Substitutions in a helical minibinder against a FadR/GntR family regulator

The target, a FadR/GntR family transcriptional regulator from Bacillaceae, or possibly one domain of it: ALLMKKEDVKQLLEVRKLLEIGVASLAAEKRTEADLERIQDALKEMGSIEADGELGEKADFAFHLALADASQNELLKHLMNHVSSLLLDTMRDTRKIWLFSKKTSVQRLYEEHERIYNAVAAGNGAQAEAAMLAHLTNVEDVLSGYFEENVQ

The starting binder, 65 residues long: SRRRRRRRQRRKIRKLRSLIRSAKADIKYYERGGGGNPRRDKAVIKILKTLVKIARNEIANIEAL

The two are predicted to dock like this:
Amino acid sequence: ALLMKKEDVKQLLEVRKLLEIGVASLAAEKRTEADLERIQDALKEMGSIEADGELGEKADFAFHLALADASQNELLKHLMNHVSSLLLDTMRDTRKIWLFSKKTSVQRLYEEHERIYNAVAAGNGAQAEAAMLAHLTNVEDVLSGYFEENVQ
Amino acid sequence: SRRRRRRRQRRKIRKLRSLIRSAKADIKYYERGGGGNPRRDKAVIKILKTLVKIARNEIANIEAL
Repeated sequence: ALLMKKEDVKQLLEVRKLLEIGVASLAAEKRTEADLERIQDALKEMGSIEADGELGEKADFAFHLALADASQNELLKHLMNHVSSLLLDTMRDTRKIWLFSKKTSVQRLYEEHERIYNAVAAGNGAQAEAAMLAHLTNVEDVLSGYFEENVQ
Repeated sequence: SRRRRRRRQRRKIRKLRSLIRSAKADIKYYERGGGGNPRRDKAVIKILKTLVKIARNEIANIEAL
């Protein structure tokens, strides 16, 4: 069961949408080749998770922080650091729910992140926004389903 | 174990309190116009206030255990 209350999880996801959609768009515009390498490294680590028996939350977290760095915007990087204090444990719990509830697969989660990476690499801000929104909406759907089954 | 669980909880509370302190300082900075863009600063303040609220709720939840 998640430690955070349902309403706090929902508000955190809303904050993530407000912040990370913009992060993805700006990263697509401003990223360097070194930035892309760091994002890709996190994506590759995410793809190898089953071999190590981990849930992948550290690689997921690293992916989103690397996007913030790629935005070249000190305020967005700073705001992402604030979010990070709440995010890692939440990602661990979300990935448990996601993977063990059979609502998605490791491959689908990887593909969601890969679509974000591809949009950023292409320099396509609108595509990056859409990919990030789709990803966060899927996270929201999984958590909403969990709370409907486990509330009361 | 219960001892390890309590240590993790205390560590998490310390991190959440640090978030609150840092976010509140940033809120004051932006409320005084420090960002230089009123519309963007207003949006940033809203995000920071939401994070503070969530962090306070998390601390209260942990302490109630």

The site is largely helical. The target offers nonpolar side chains such as Leu12, Val15, Leu75, Leu79, Val83 and Leu86, polar ones including Asp8, Gln11, His78, His82 and Asp89, and a loop carrying Leu3, Met4 and Lys5. The binder meets this surface with two helices.

All structures and outcomes here are computed, by modelling each complex and assessing its interface, and none is measured. Each variant is made from the best binder so far, called the reference, and compared with it. Substitutions are always in the binder, and carry forward only when a variant becomes the reference.

Leu16Arg with Asn61Ala leaves predicted binding about the same. On helix 1, Arg16 keeps leucine's contact with target Leu86 and adds a salt bridge to Asp89. On helix 2, Ala61 gives up asparagine's contact with target Lys5. Gain and loss may cancel, and the starting binder remains the reference.

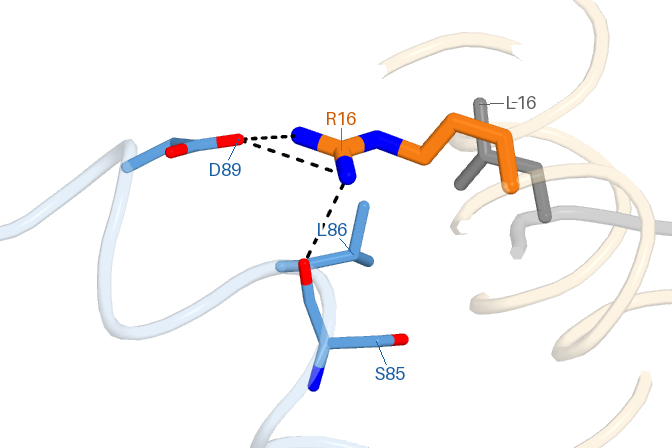
Leu16Arg near target Ser85, Leu86 and Asp89, with the old side chain gray, the new one orange and target residues blue. The close-ups each come from a single predicted structure, whose polar contacts are dashed; the text follows the consensus of the predictions, so the two can differ.

Asp26Glu with Glu58Val is expected to make a much stronger binder, and becomes the reference. Glu26, on helix 1, retains the hydrogen bonds to target His78 and His82 and now rests against both, plausibly thanks to its extra methylene. Val58, on helix 2, trades target Met4 for Leu3 and Thr90, removing a charge beside nonpolar loop residues. Either substitution could supply the gain.

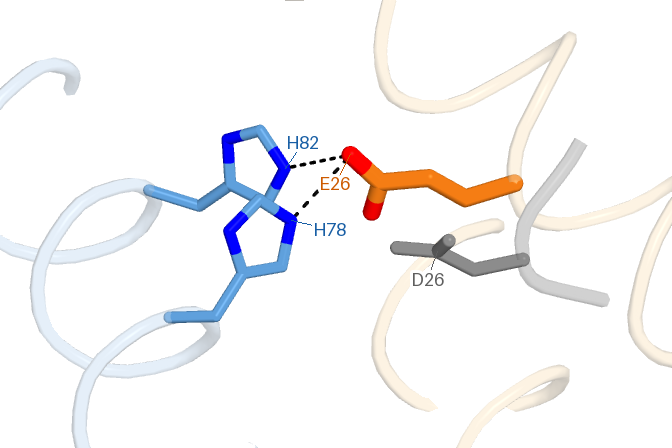
Asp26Glu beside target His78 and His82.

Leu51Phe with Leu65Ile is far less likely to bind, by the model. Binder Leu51 has lain against target Val83 from the start, whereas Leu65, at the binder's tip, only grazes target Leu3. The variant cannot be placed reliably, so crowding by the phenyl ring is only a guess.

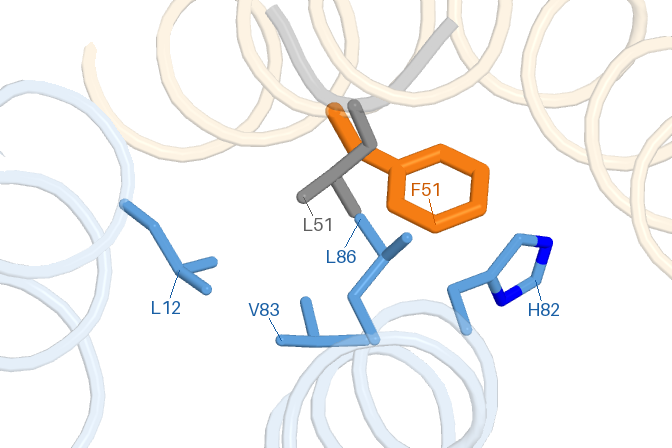
Leu51Phe among target Leu12, His82, Val83 and Leu86.

Leu19Asn with Val58Ala is computed to be highly unfavorable. Binder position 19, on helix 1, exchanges nonpolar contact with target Leu86 for a hydrogen bond to Ser85. Ala58 loses target Thr90 and scarcely reaches Leu3. Polar groups must shed water to bond with each other, so the new bond probably cannot repay the lost packing.

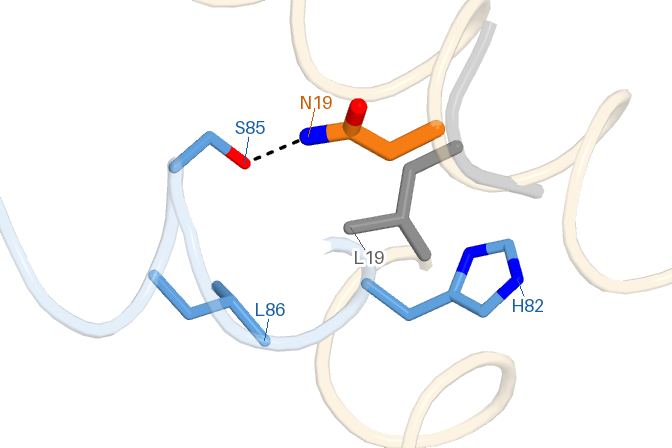
Leu19Asn near target His82, Ser85 and Leu86.

Glu26Asp with Lys42Arg is predicted to destabilize the complex. The shorter Asp26 still hydrogen-bonds to target His78 and His82, but no longer lies against His82. Binder position 42 has no lasting target contact with either side chain, making position 26 the likelier cause.

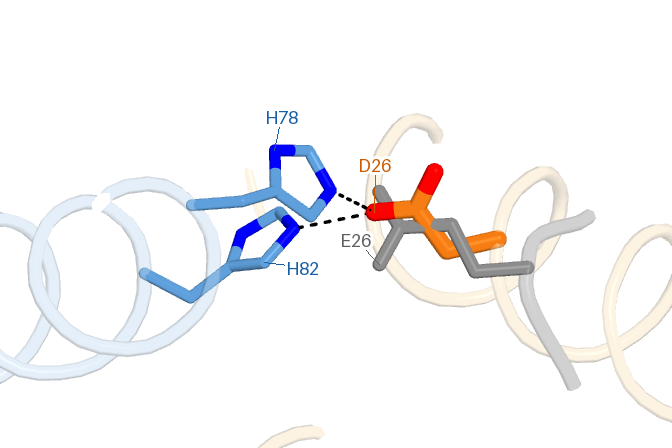
Glu26Asp beside target His78 and His82.

Combining Lys12Arg with Glu26Asp is expected to give a weaker binder. Arg12, on helix 1, keeps target Leu3 but loses Asp89, and Asp26 again gives up packing against target His82. The repetition suggests that reach matters at position 26 even when charge is conserved.

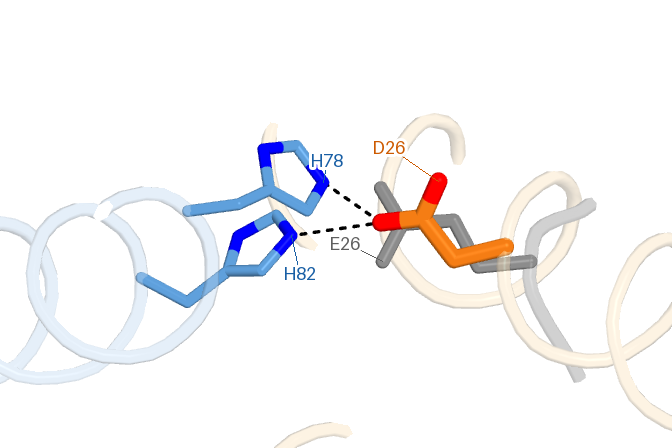
Glu26Asp, with target His78 and His82 drawn.

The model finds Glu26Asn with Asn61Phe much less likely to bind. The pair removes the glutamate that engages the target histidines and the asparagine that hydrogen-bonds to the backbone of target Leu3. No dependable arrangement emerges to show what the replacements do.

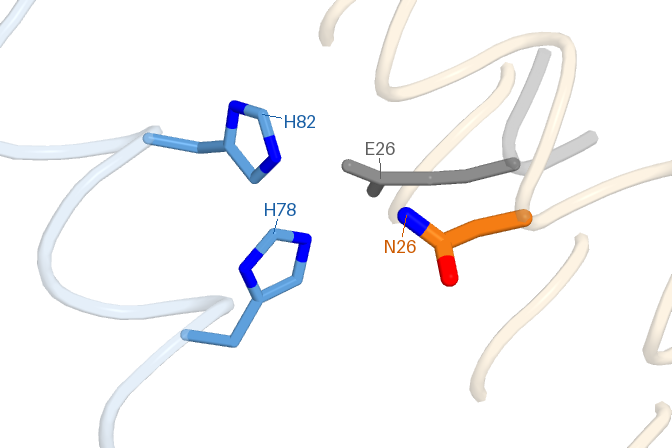
Glu26Asn near target His78 and His82.

Ile47His with Thr50Arg is predicted to destabilize the complex severely. In the reference, these helix 2 positions lie against target Leu18 and Val15, respectively. A polar ring and a long, charged side chain may suit that nonpolar patch poorly, though the variant's placement is too uncertain to confirm it.

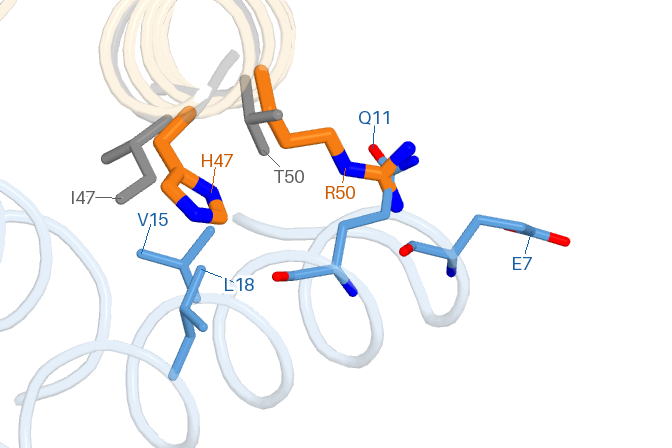
Ile47His and Thr50Arg overlaid on the reference pose, near target Glu7, Gln11, Val15 and Leu18.

For Glu26Thr with Leu48Ile, the computed effect is strongly unfavorable. Threonine is probably too short to bridge the target histidines as glutamate does, and isoleucine reshapes a side chain that meets target Leu79. Both also branch near the backbone, which helices tolerate less well. Without a trustworthy structure, these remain possibilities.

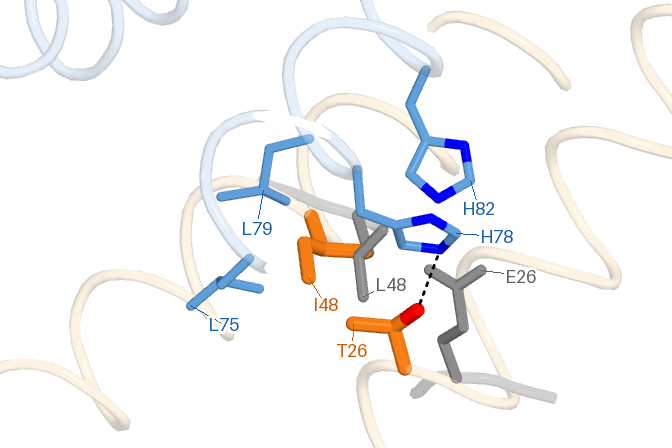
Glu26Thr and Leu48Ile near target Leu75, His78, Leu79 and His82.

Ser22Glu with Ala43Leu is predicted to stabilize the complex, and both enter the reference. On helix 1, Glu22 settles against target His82, which serine only brushes. On helix 2, Leu43 just reaches target Leu18, where alanine has no steady contact. The benefit cannot be assigned to either alone.

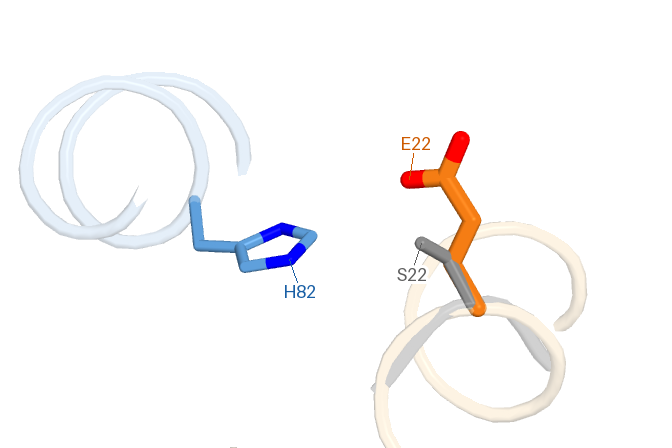
Ser22Glu beside target His82.

Arg40Gln with Ile47Gln is expected to yield a far weaker binder. On helix 2, Gln40 loses arginine's contact with target Leu75, while position 47 shifts from target Leu19, its partner in this reference, to Val15. Packing also lapses between binder Glu26 and target His78, and between binder Val44 and target Leu79, suggesting a wider loosening.

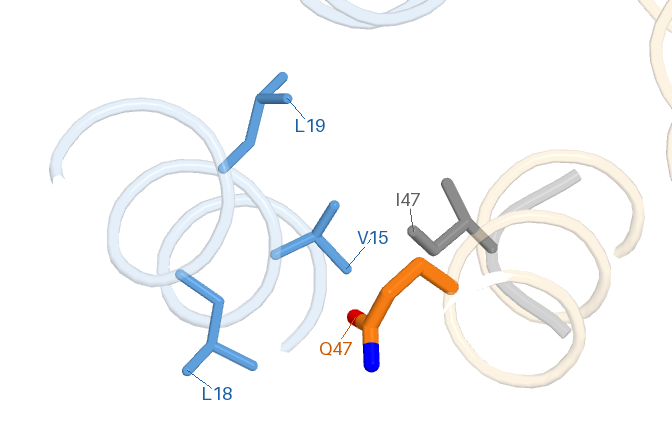
Ile47Gln among target Val15, Leu18 and Leu19.

Glu22Ser with Glu63Arg is computed to be roughly neutral, so the reference stands. Ser22 largely withdraws from target His82, and binder position 63 has no persistent partner before or after. Glu22 therefore seems dispensable, despite its visible contact.

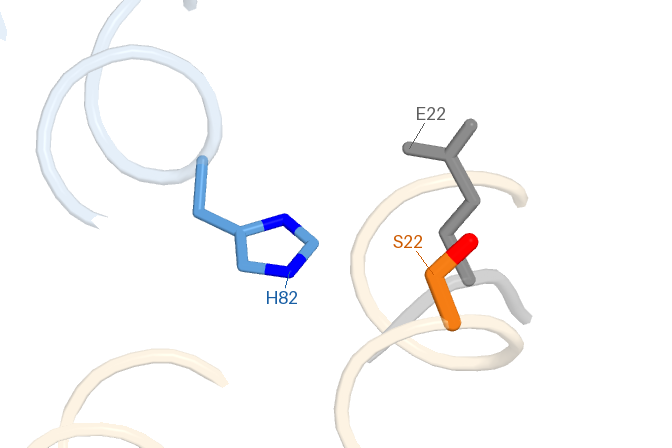
Glu22Ser next to target His82.

Tyr30Phe with Leu51Gly makes binding much less likely in the model. Either ring at binder position 30 only skims target Leu75, but Gly51 abandons leucine's contact with target Val83. Glycine probably leaves a cavity and makes helix 2 more flexible. Other contacts rearrange, and a new salt bridge from binder Lys46 to target Glu14 does not compensate.

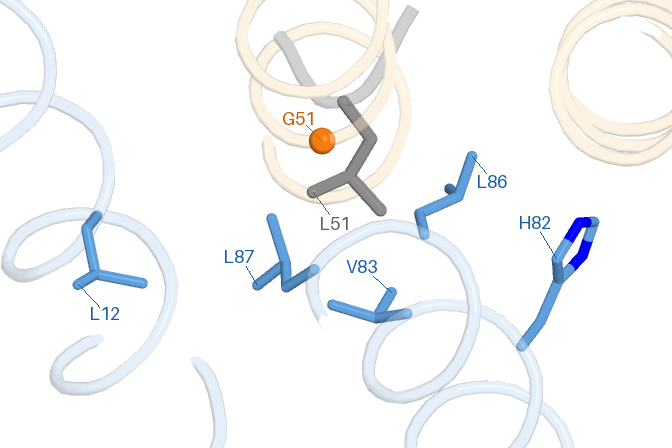
Leu51Gly among target Leu12, His82, Val83, Leu86 and Leu87.

Ala23Met with Asn61Ile is computed to be favorable, and this variant becomes the reference. Met23 extends from helix 1 to target His82, where alanine makes no stable contact. Ile61 exchanges the hydrogen bond to the target backbone for packing against Leu3 and Met4 in the loop. Both plausibly help by burying more nonpolar surface.

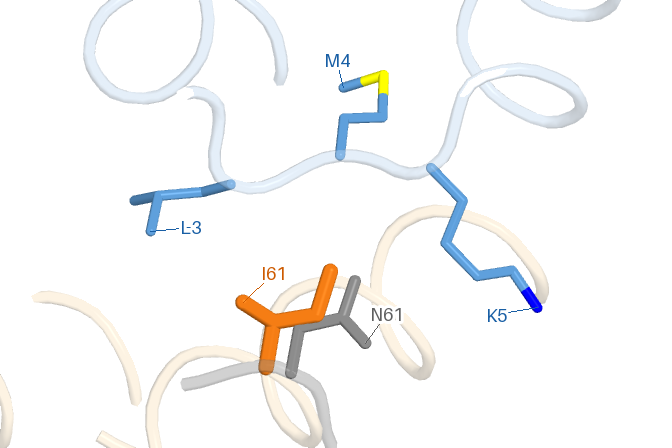
Asn61Ile beside target Leu3, Met4 and Lys5.

With Arg40Phe and Leu51Tyr, the complex is predicted to be far less stable. Phe40 preserves the contact with target Leu75, and Tyr51 touches target Leu12, Val15 and His82 as well as Val83. These contacts do not explain the loss, though a bulky ring with a polar hydroxyl may fit poorly where leucine sits.

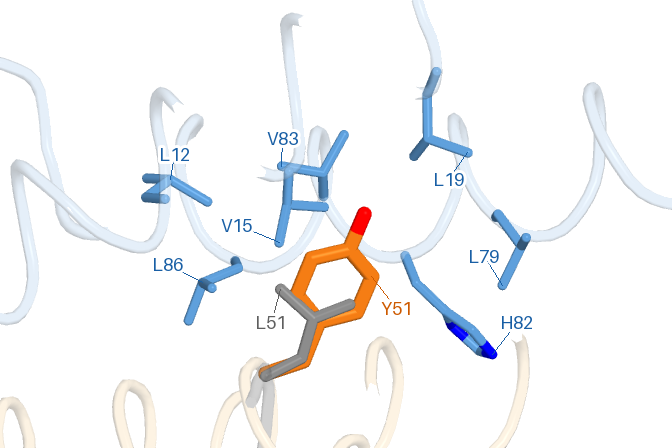
Leu51Tyr among target residues including Leu12, Val15, His82 and Val83.

Glu22Asp with Ile61Leu is expected to bind about as well as the reference, which is retained. Asp22 falls away from target His82, and Leu61 keeps target Met4 while losing Leu3. Both binder positions appear to allow some latitude.

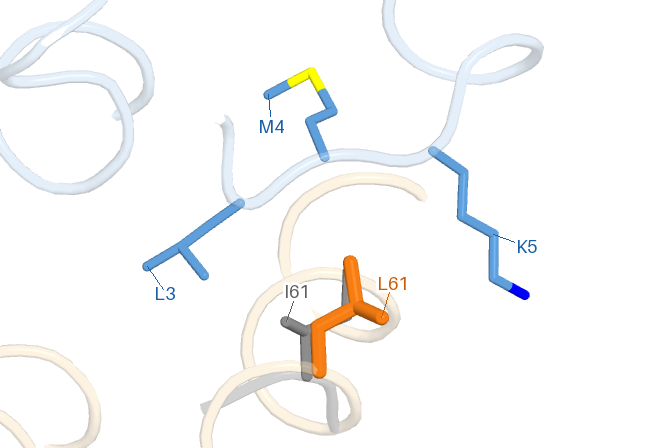
Ile61Leu near target Leu3, Met4 and Lys5.

Lys12Arg with Thr50Asn is computed to be very unfavorable. Arg12 keeps only a trace of lysine's contact with target Asp89, and Asn50 pulls back from target Gln11 and Val15. Threonine's methyl group may suit that valine better than an amide does, but either substitution could be responsible.

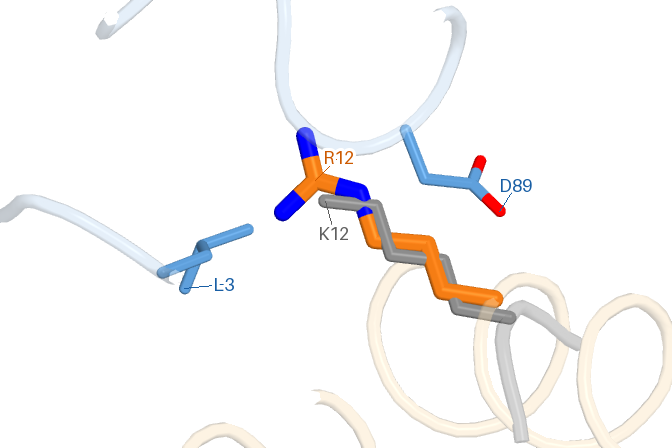
Lys12Arg near target Leu3 and Asp89.

Glu22Gln with Ile47Gln is, by the model, far less likely to bind. In the reference, Glu22 meets target His82, and Ile47 lightly touches target Val15 and Leu19. The variant has no reliable geometry. Since position 22 tolerates serine and aspartate, suspicion falls on the polar residue at 47.

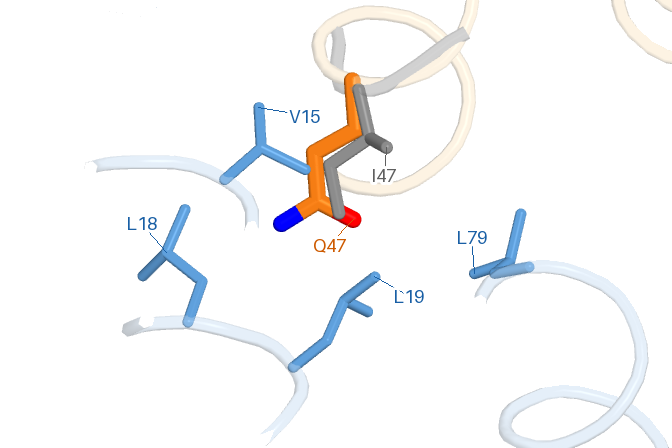
Ile47Gln overlaid on the reference pose, near target Val15, Leu18, Leu19 and Leu79.

The best design overall carries Ser22Glu, Ala23Met, Asp26Glu, Ala43Leu, Glu58Val and Asn61Ile. Its interface is modelled with confidence, and it is expected to be a much stronger binder than the starting design.

Its sequence is: SRRRRRRRQRRKIRKLRSLIREMKAEIKYYERGGGGNPRRDKLVIKILKTLVKIARNVIAIIEAL

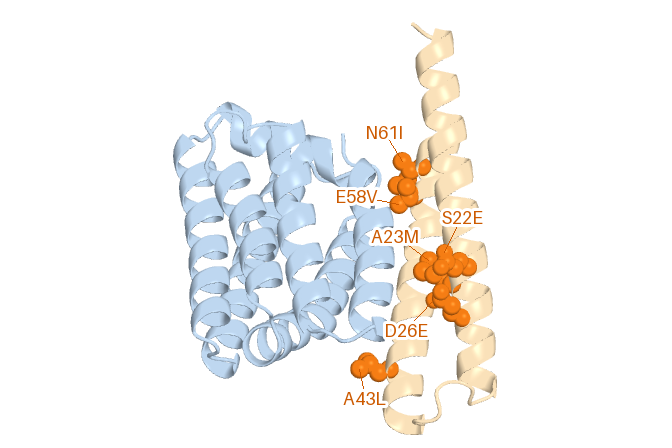
The final complex, with the target pale blue, the binder pale orange and side chains that differ from the start as orange spheres.

Because the substitutions come in pairs, preferences at single positions are inferences. On binder helix 1, the predictions favor glutamate at 26, long enough both to hydrogen-bond with target His78 and His82 and to lie against them. Leucine at 19 and methionine at 23 add nonpolar cover around target His82, and lysine appears preferable to arginine at 12, near target Asp89.

On binder helix 2, they favor medium-sized aliphatic side chains: leucine at 51 against target Val83, isoleucine at 47, valine at 58, and isoleucine or leucine at 61 by the target loop. Binder Arg40, Leu48 and Thr50 seem worth keeping, while Val44, Ile54 and Asn57 make contacts but remain untested. The predictions argue against shortening 26, putting polar residues at 19 or 47, and placing glycine or an aromatic ring at 51, even when the change adds contacts.